Scientist: The target is a YceI family protein from Alphaproteobacteria, possibly just one domain of it. Its sequence is MIRRAFVLSAASVSLMPSLARAADTVAGRFIAQKKTAKLAFVSAYETDKDKLVIVATEKAHAASKTPARDAEFGEFGSAVTISLAKPGGAVSQAQLAHADFPQNPITLNNVVKGVDVKFAGDRVEGRFTTNGAQSMFEGKPYAVTFDLDLQVNVQIRPKAA

The starting minibinder, our first parent, is MKRHRYAAEIRIYDPDGSIDTRLMMVEAPDDDREAEQIVRREIERYRRMGIDVAADFTIERVA

Where does it sit?

Colleague: Its third strand pairs with the target's strand at Thr107 and Asn109. The target's Met136, Phe137 and Tyr142 lie on one side, while Arg69, Glu72 and Phe73 face the binder's helix. All structures and binding changes here are computational predictions, not observations.

Scientist: What do Ile38Thr and Glu42Leu do? On the binder's helix, Ile38 rests against target Asn109, and Glu42 hydrogen-bonds to Gln93 and Thr107.

Colleague: The mutant ranks far lower, with no reliable pose. Leucine cannot make those hydrogen bonds and threonine offers less nonpolar surface, so either could be responsible.

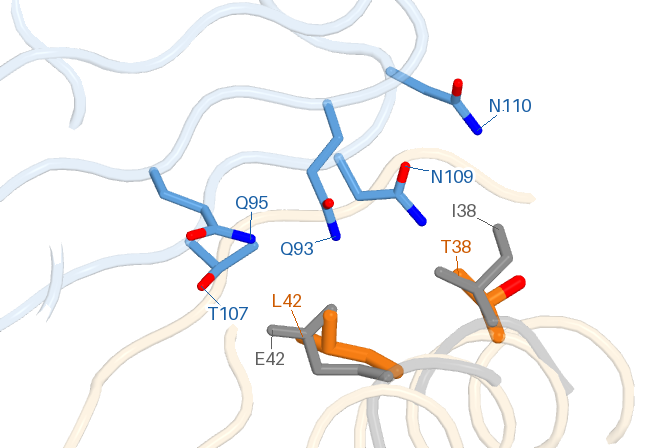
Glu42Leu and Ile38Thr near target Gln93, Thr107 and Asn109, with old side chains gray, new ones orange and target residues blue. These views use one predicted model apiece and draw its polar contacts as dashes; only those that persist from model to model count as bonds in the text.

Scientist: And Met24Phe with Arg48Leu? Met24, on the pairing strand, touches target Thr107 and Asn109; helical Arg48 has no lasting contact.

Colleague: They are predicted to impair binding severely, leaving the placement uncertain. A rigid ring may fit poorly where methionine can bend, though Arg48Leu could contribute.

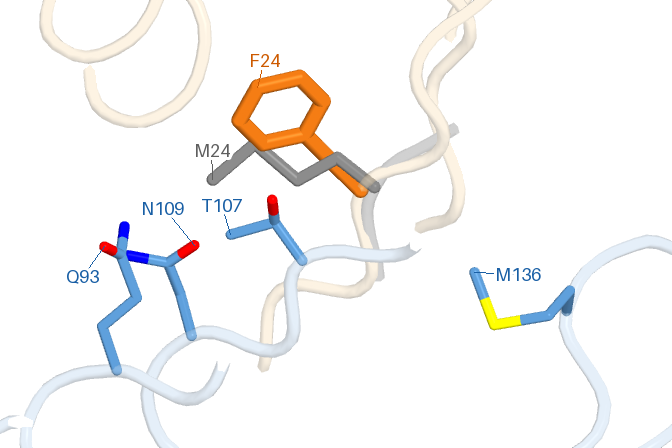
Met24Phe beside target Thr107 and Asn109.

Scientist: What about Leu23Tyr and Met49Ser? Leu23, on the same strand, lies against target Phe137 and Tyr142, and helical Met49 against Arg69 and Phe73.

Colleague: That mutant ranks lower. Tyr23 shifts to target Asn104 and Pro141, Ser49 only grazes Arg69, and the binder's Glu42 loses Thr107. Giving up both aromatic patches probably costs it.

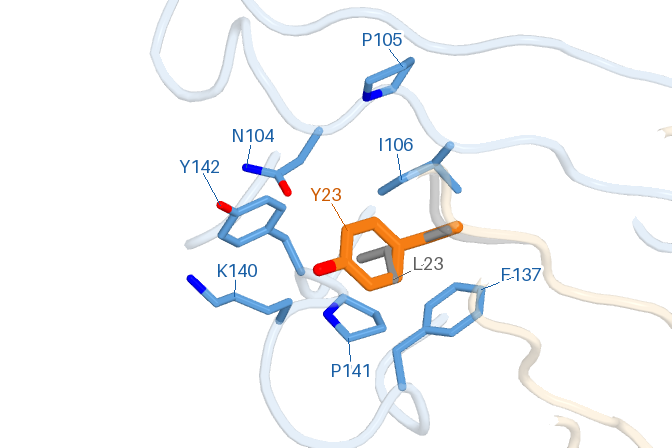
Leu23Tyr among target Asn104, Phe137, Pro141 and Tyr142.

Scientist: Suppose Leu23Lys comes with Met25Trp. Met25 pairs through its backbone and touches target Gln134, Ser135 and Met136.

Colleague: The pair is predicted to be deleterious. Trp25 reaches further, to target residues including Leu108 and Val144, but Lys23 loses Tyr142. A charge beside that nonpolar patch may outweigh the extra packing.

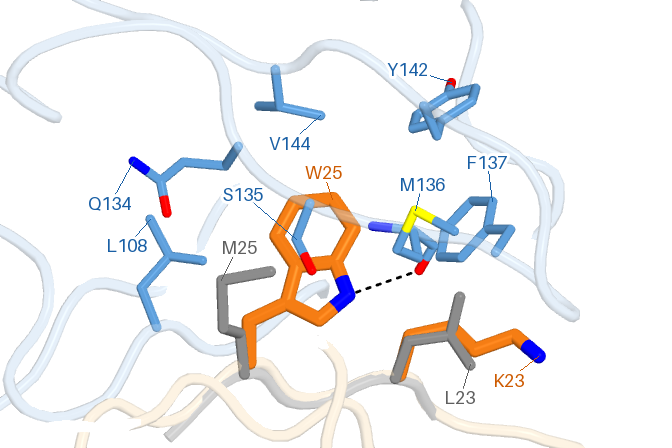
Met25Trp and Leu23Lys near target Leu108, Met136, Phe137 and Tyr142.

Scientist: And Leu23His with Met25Tyr, replacing the same two residues?

Colleague: This also ranks lower. Tyr25 finds target Ile106, Leu108, Met136 and Phe137, but His23 keeps only its backbone pairing. Losing leucine's packing is a plausible cause.

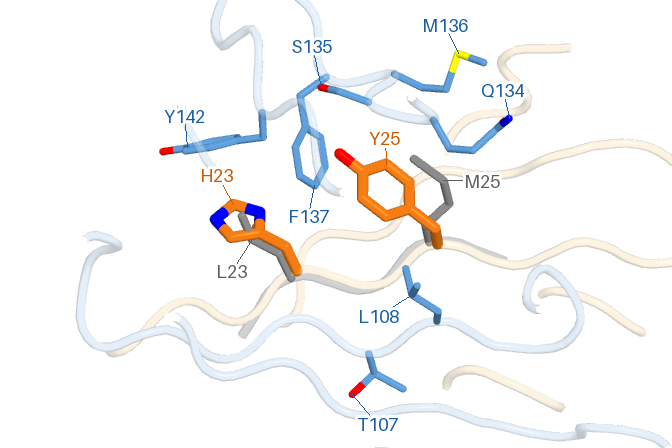
Met25Tyr and Leu23His near target Leu108, Phe137 and Tyr142.

Scientist: How about Arg22Pro with Met25Leu? Arg22, in the loop before that strand, hydrogen-bonds to the backbone of target Asn104.

Colleague: They are predicted to improve binding, and this becomes the parent. Pro22 sits on target Pro105, Leu25 meets Leu108, Val111 and Met136, and the binder's Leu23 gains a backbone bond to Pro105. Proline may steady the extended pairing while leucine suits the nonpolar surface, but their effects aren't separable.

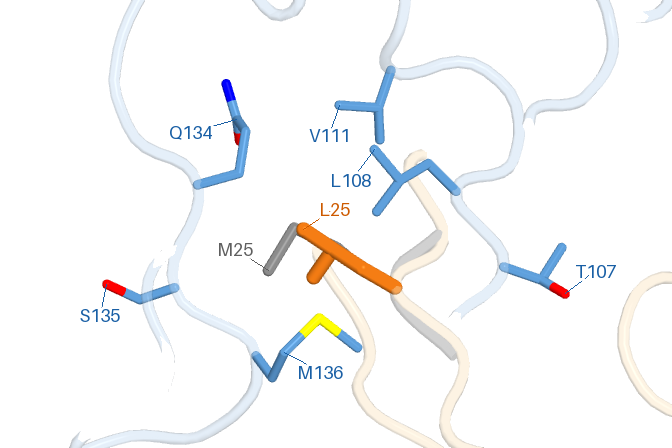
Met25Leu near target Leu108, Val111 and Met136.

Scientist: From there, what about Leu25Val and Tyr46Gly? Helical Tyr46 now leans on target Phe73.

Colleague: The mutant ranks much lower and has no dependable pose. Both mutations remove packing surface, and glycine may also loosen the helix.

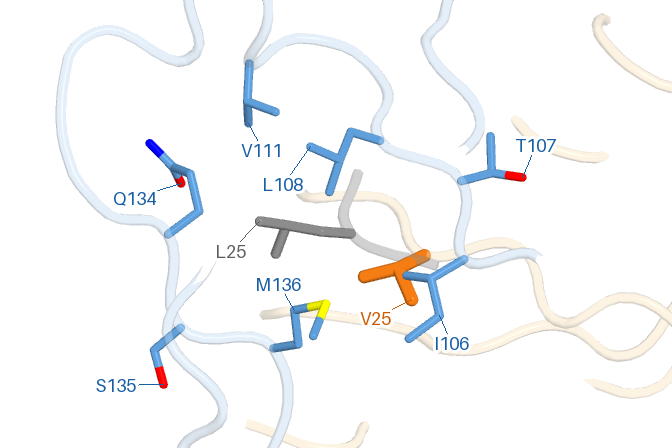
Leu25Val near target Leu108, Val111 and Met136.

Scientist: And Arg5Ile with Ile38Val? Arg5, on the first strand, hydrogen-bonds to target Gln134, and Ile38 still touches Asn109.

Colleague: Together they are predicted to be strongly deleterious, with no trustworthy placement. A hydrogen bond goes and a packing side chain shrinks; which matters is unclear.

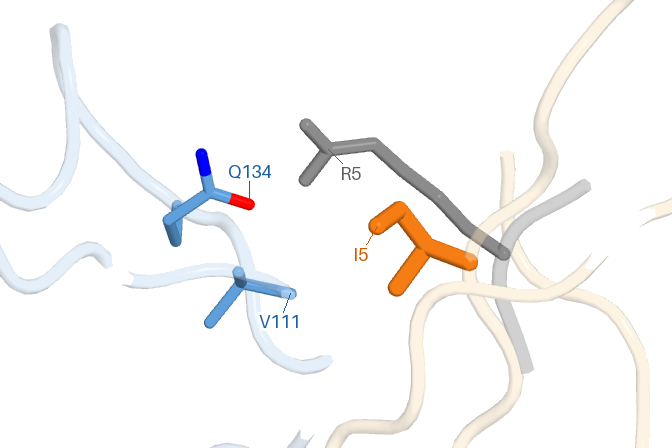
Arg5Ile near target Val111 and Gln134.

Scientist: What of Arg5Gln, Ala7Ile and Arg45Thr? Ala7, also on the first strand, touches target Phe137; helical Arg45 forms a salt bridge with Glu72 and touches Gln95.

Colleague: This ranks far lower, again without a clear pose. Threonine cannot replace the salt bridge, though the other mutations may share the blame.

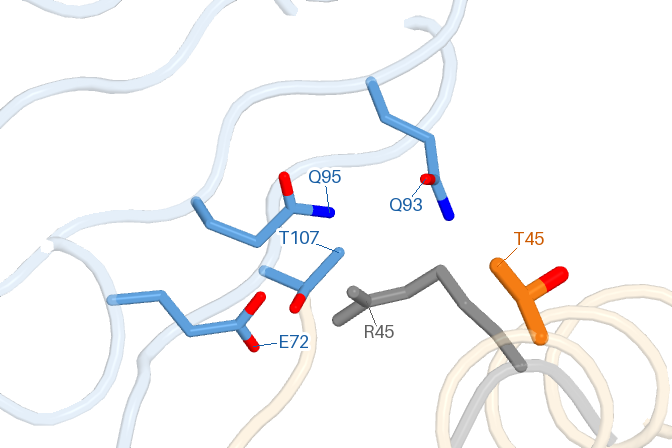
Arg45Thr laid onto the parent's pose, near target Glu72 and Gln95.

Scientist: Then Arg3Ser, Arg5Thr and Met49Glu? Arg3 brushes target Asn110, Arg5 bonds to Gln134, and Met49 rests on Arg69.

Colleague: They are predicted to impair binding greatly. Ser3 and Thr5 make no lasting contact, and Glu49 keeps only a backbone bond to target Arg69. No salt bridge forms to offset the lost packing, and nearby Glu72 might repel the new charge.

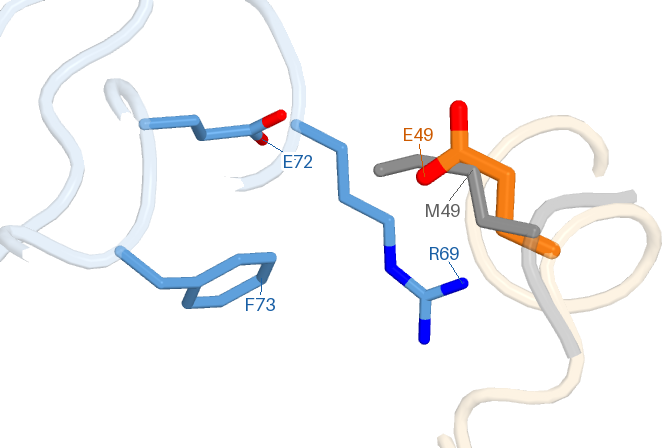
Met49Glu near target Arg69, Glu72 and Phe73.

Scientist: What if Leu23Phe, Leu25Gln and Ile38Leu come together, replacing residues that touch target Phe137, Leu108 and Asn109, respectively?

Colleague: The mutant ranks far lower. Phe23 keeps its aromatic partners, but Gln25 retains only backbone bonds, and Leu38 scarcely reaches target Asn109. A polar amide probably suits the nonpolar surface at position 25 poorly.

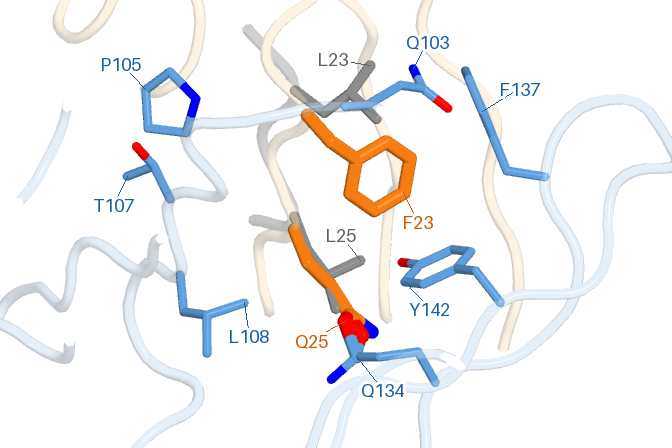
Leu23Phe and Leu25Gln near target Leu108, Phe137 and Tyr142.

Scientist: And Ala7Leu, Asp14Glu and Tyr46Met? Ala7 touches target Phe137, Tyr46 touches Phe73, and Asp14, on the first strand, has no regular partner.

Colleague: They are predicted to be neutral, so the parent stays. Leu7 adds target Met136, Met46 trades Phe73 for Pro105, and Glu14 stays free. The binder's Leu23 loses its bond to Pro105, so gains and losses may cancel.

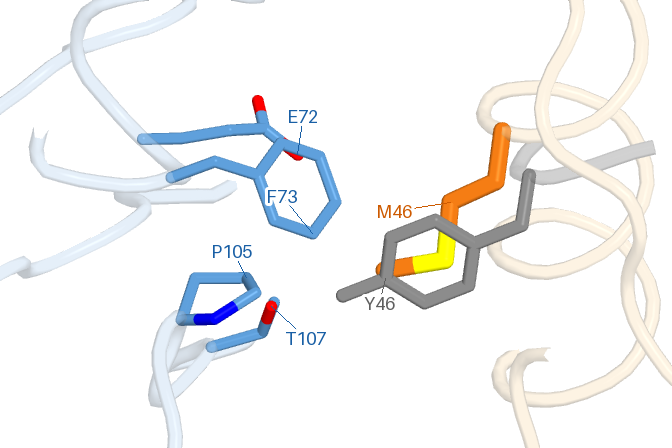
Tyr46Met near target Phe73 and Pro105.

Scientist: What about Asp14Met with Asp20Lys? Asp20, on the second strand, also lacks a steady contact.

Colleague: That ranks higher, and both mutations carry forward. Each new side chain reaches target Phe73. Methionine and lysine have long carbon chains, which likely cover a ring better than short, charged aspartate.

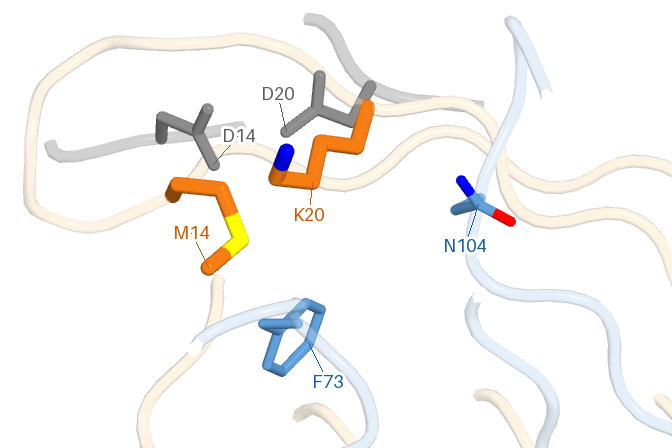
Asp20Lys and Asp14Met near target Phe73 and Asn104.

Scientist: Now Ile12Glu, Thr21Leu and Leu23His? Ile12, on the first strand, touches target Phe73; loop residue Thr21 hydrogen-bonds to Gln103; Leu23 contacts Gln103, Phe137 and Tyr142.

Colleague: The set is predicted to be highly deleterious, and no convincing pose emerges. Polar groups replace nonpolar ones beside aromatic rings, and threonine's hydroxyl disappears; any of these could matter.

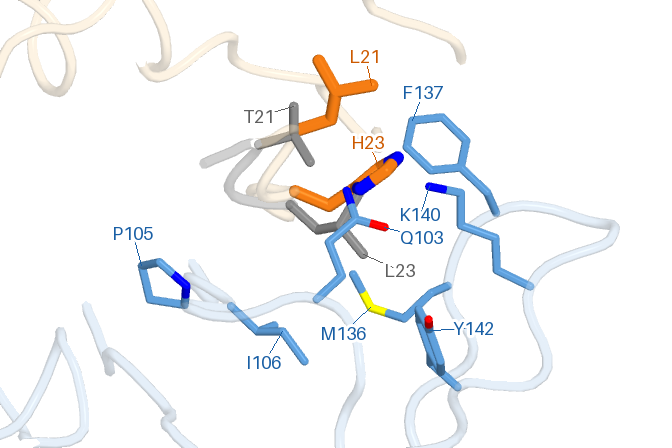
Leu23His and Thr21Leu laid onto the parent's pose, near target Gln103, Phe137 and Tyr142.

Scientist: How do Arg5Ile, Pro29Asp and Asp32Leu fare? Arg5 bonds to target Gln134, while Pro29, on the third strand, and Asp32, in a loop, have no stable partners.

Colleague: They are predicted to be beneficial, giving a new parent. Ile5 nestles against target Met136 and Phe137, while Asp29 and Leu32 stay free. That packing may explain it, though no mutation is isolated. The earlier Arg5Ile mutant may have suffered from Ile38Val, but its parent differed too.

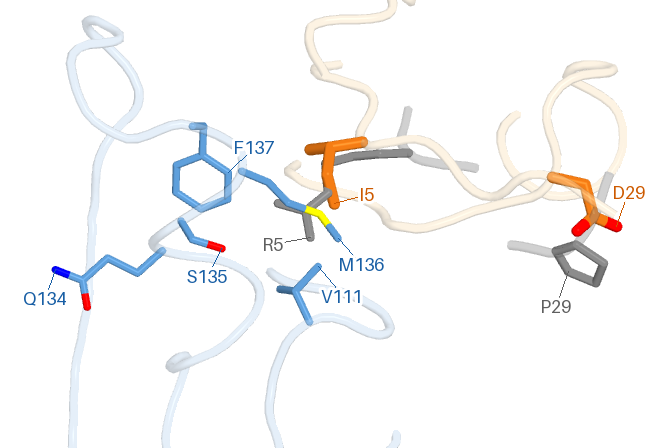
Arg5Ile and Pro29Asp, with target Gln134, Met136 and Phe137.

Scientist: And Thr21Ser, Leu25Met and Glu27Gln? Thr21's backbone bonds to target Gln103, Leu25 now touches Leu108, Phe137 and Tyr142, and Glu27, on the pairing strand, bonds to Asn109 and Asn110.

Colleague: This ranks lower. Ser21 and Gln27 keep their predecessors' contacts, while Met25 loses target Tyr142, hinting that leucine fits better.

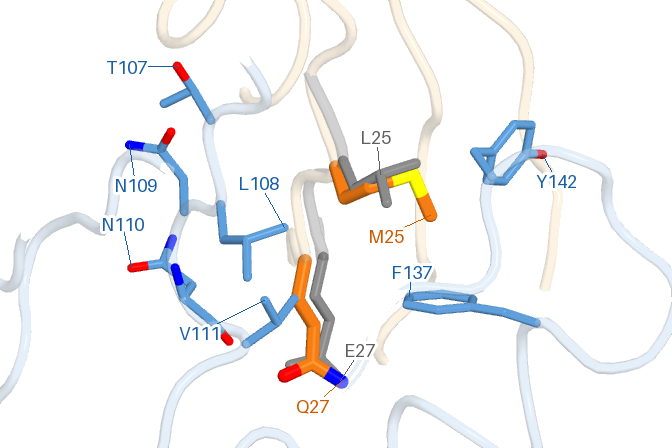
Leu25Met and Glu27Gln near target Leu108, Asn110, Phe137 and Tyr142.

Scientist: Which design is best overall?

Colleague: The one carrying Arg5Ile, Asp14Met, Asp20Lys, Arg22Pro, Met25Leu, Pro29Asp and Asp32Leu. It ranks far higher than the start, with a confidently predicted interface. Its sequence is MKRHIYAAEIRIYMPDGSIKTPLMLVEADDDLREAEQIVRREIERYRRMGIDVAADFTIERVA

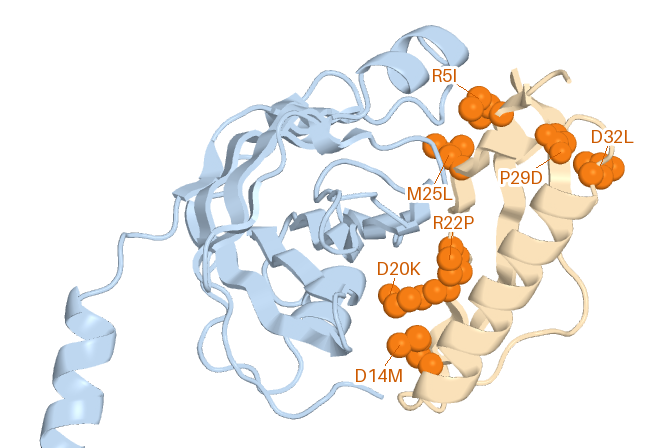
The final complex, with the target pale blue, the binder pale orange and side chains that differ from the start as orange spheres.

Scientist: So what does this target want?

Colleague: The predictions favor backbone pairing from binder positions 23, 25 and 27 to target Pro105, Thr107 and Asn109, preceded by proline at 22. They favor leucine at 23 and 25 and isoleucine at 5 for the nonpolar surface around target Leu108, Met136, Phe137 and Tyr142. Target Phe73 suits carbon-rich side chains at binder positions 12, 14, 20 and 46. On the binder's helix, they favor keeping Ile38 against target Asn109, Glu42 bonding to Gln93 and Thr107, Arg45 pairing with Glu72, and Met49 against Arg69.

They disfavor polar replacements at binder positions 23 and 25, a ring at 24, and shortening the helix's contact residues. Since the mutations came in groups, these single-position preferences remain inferences.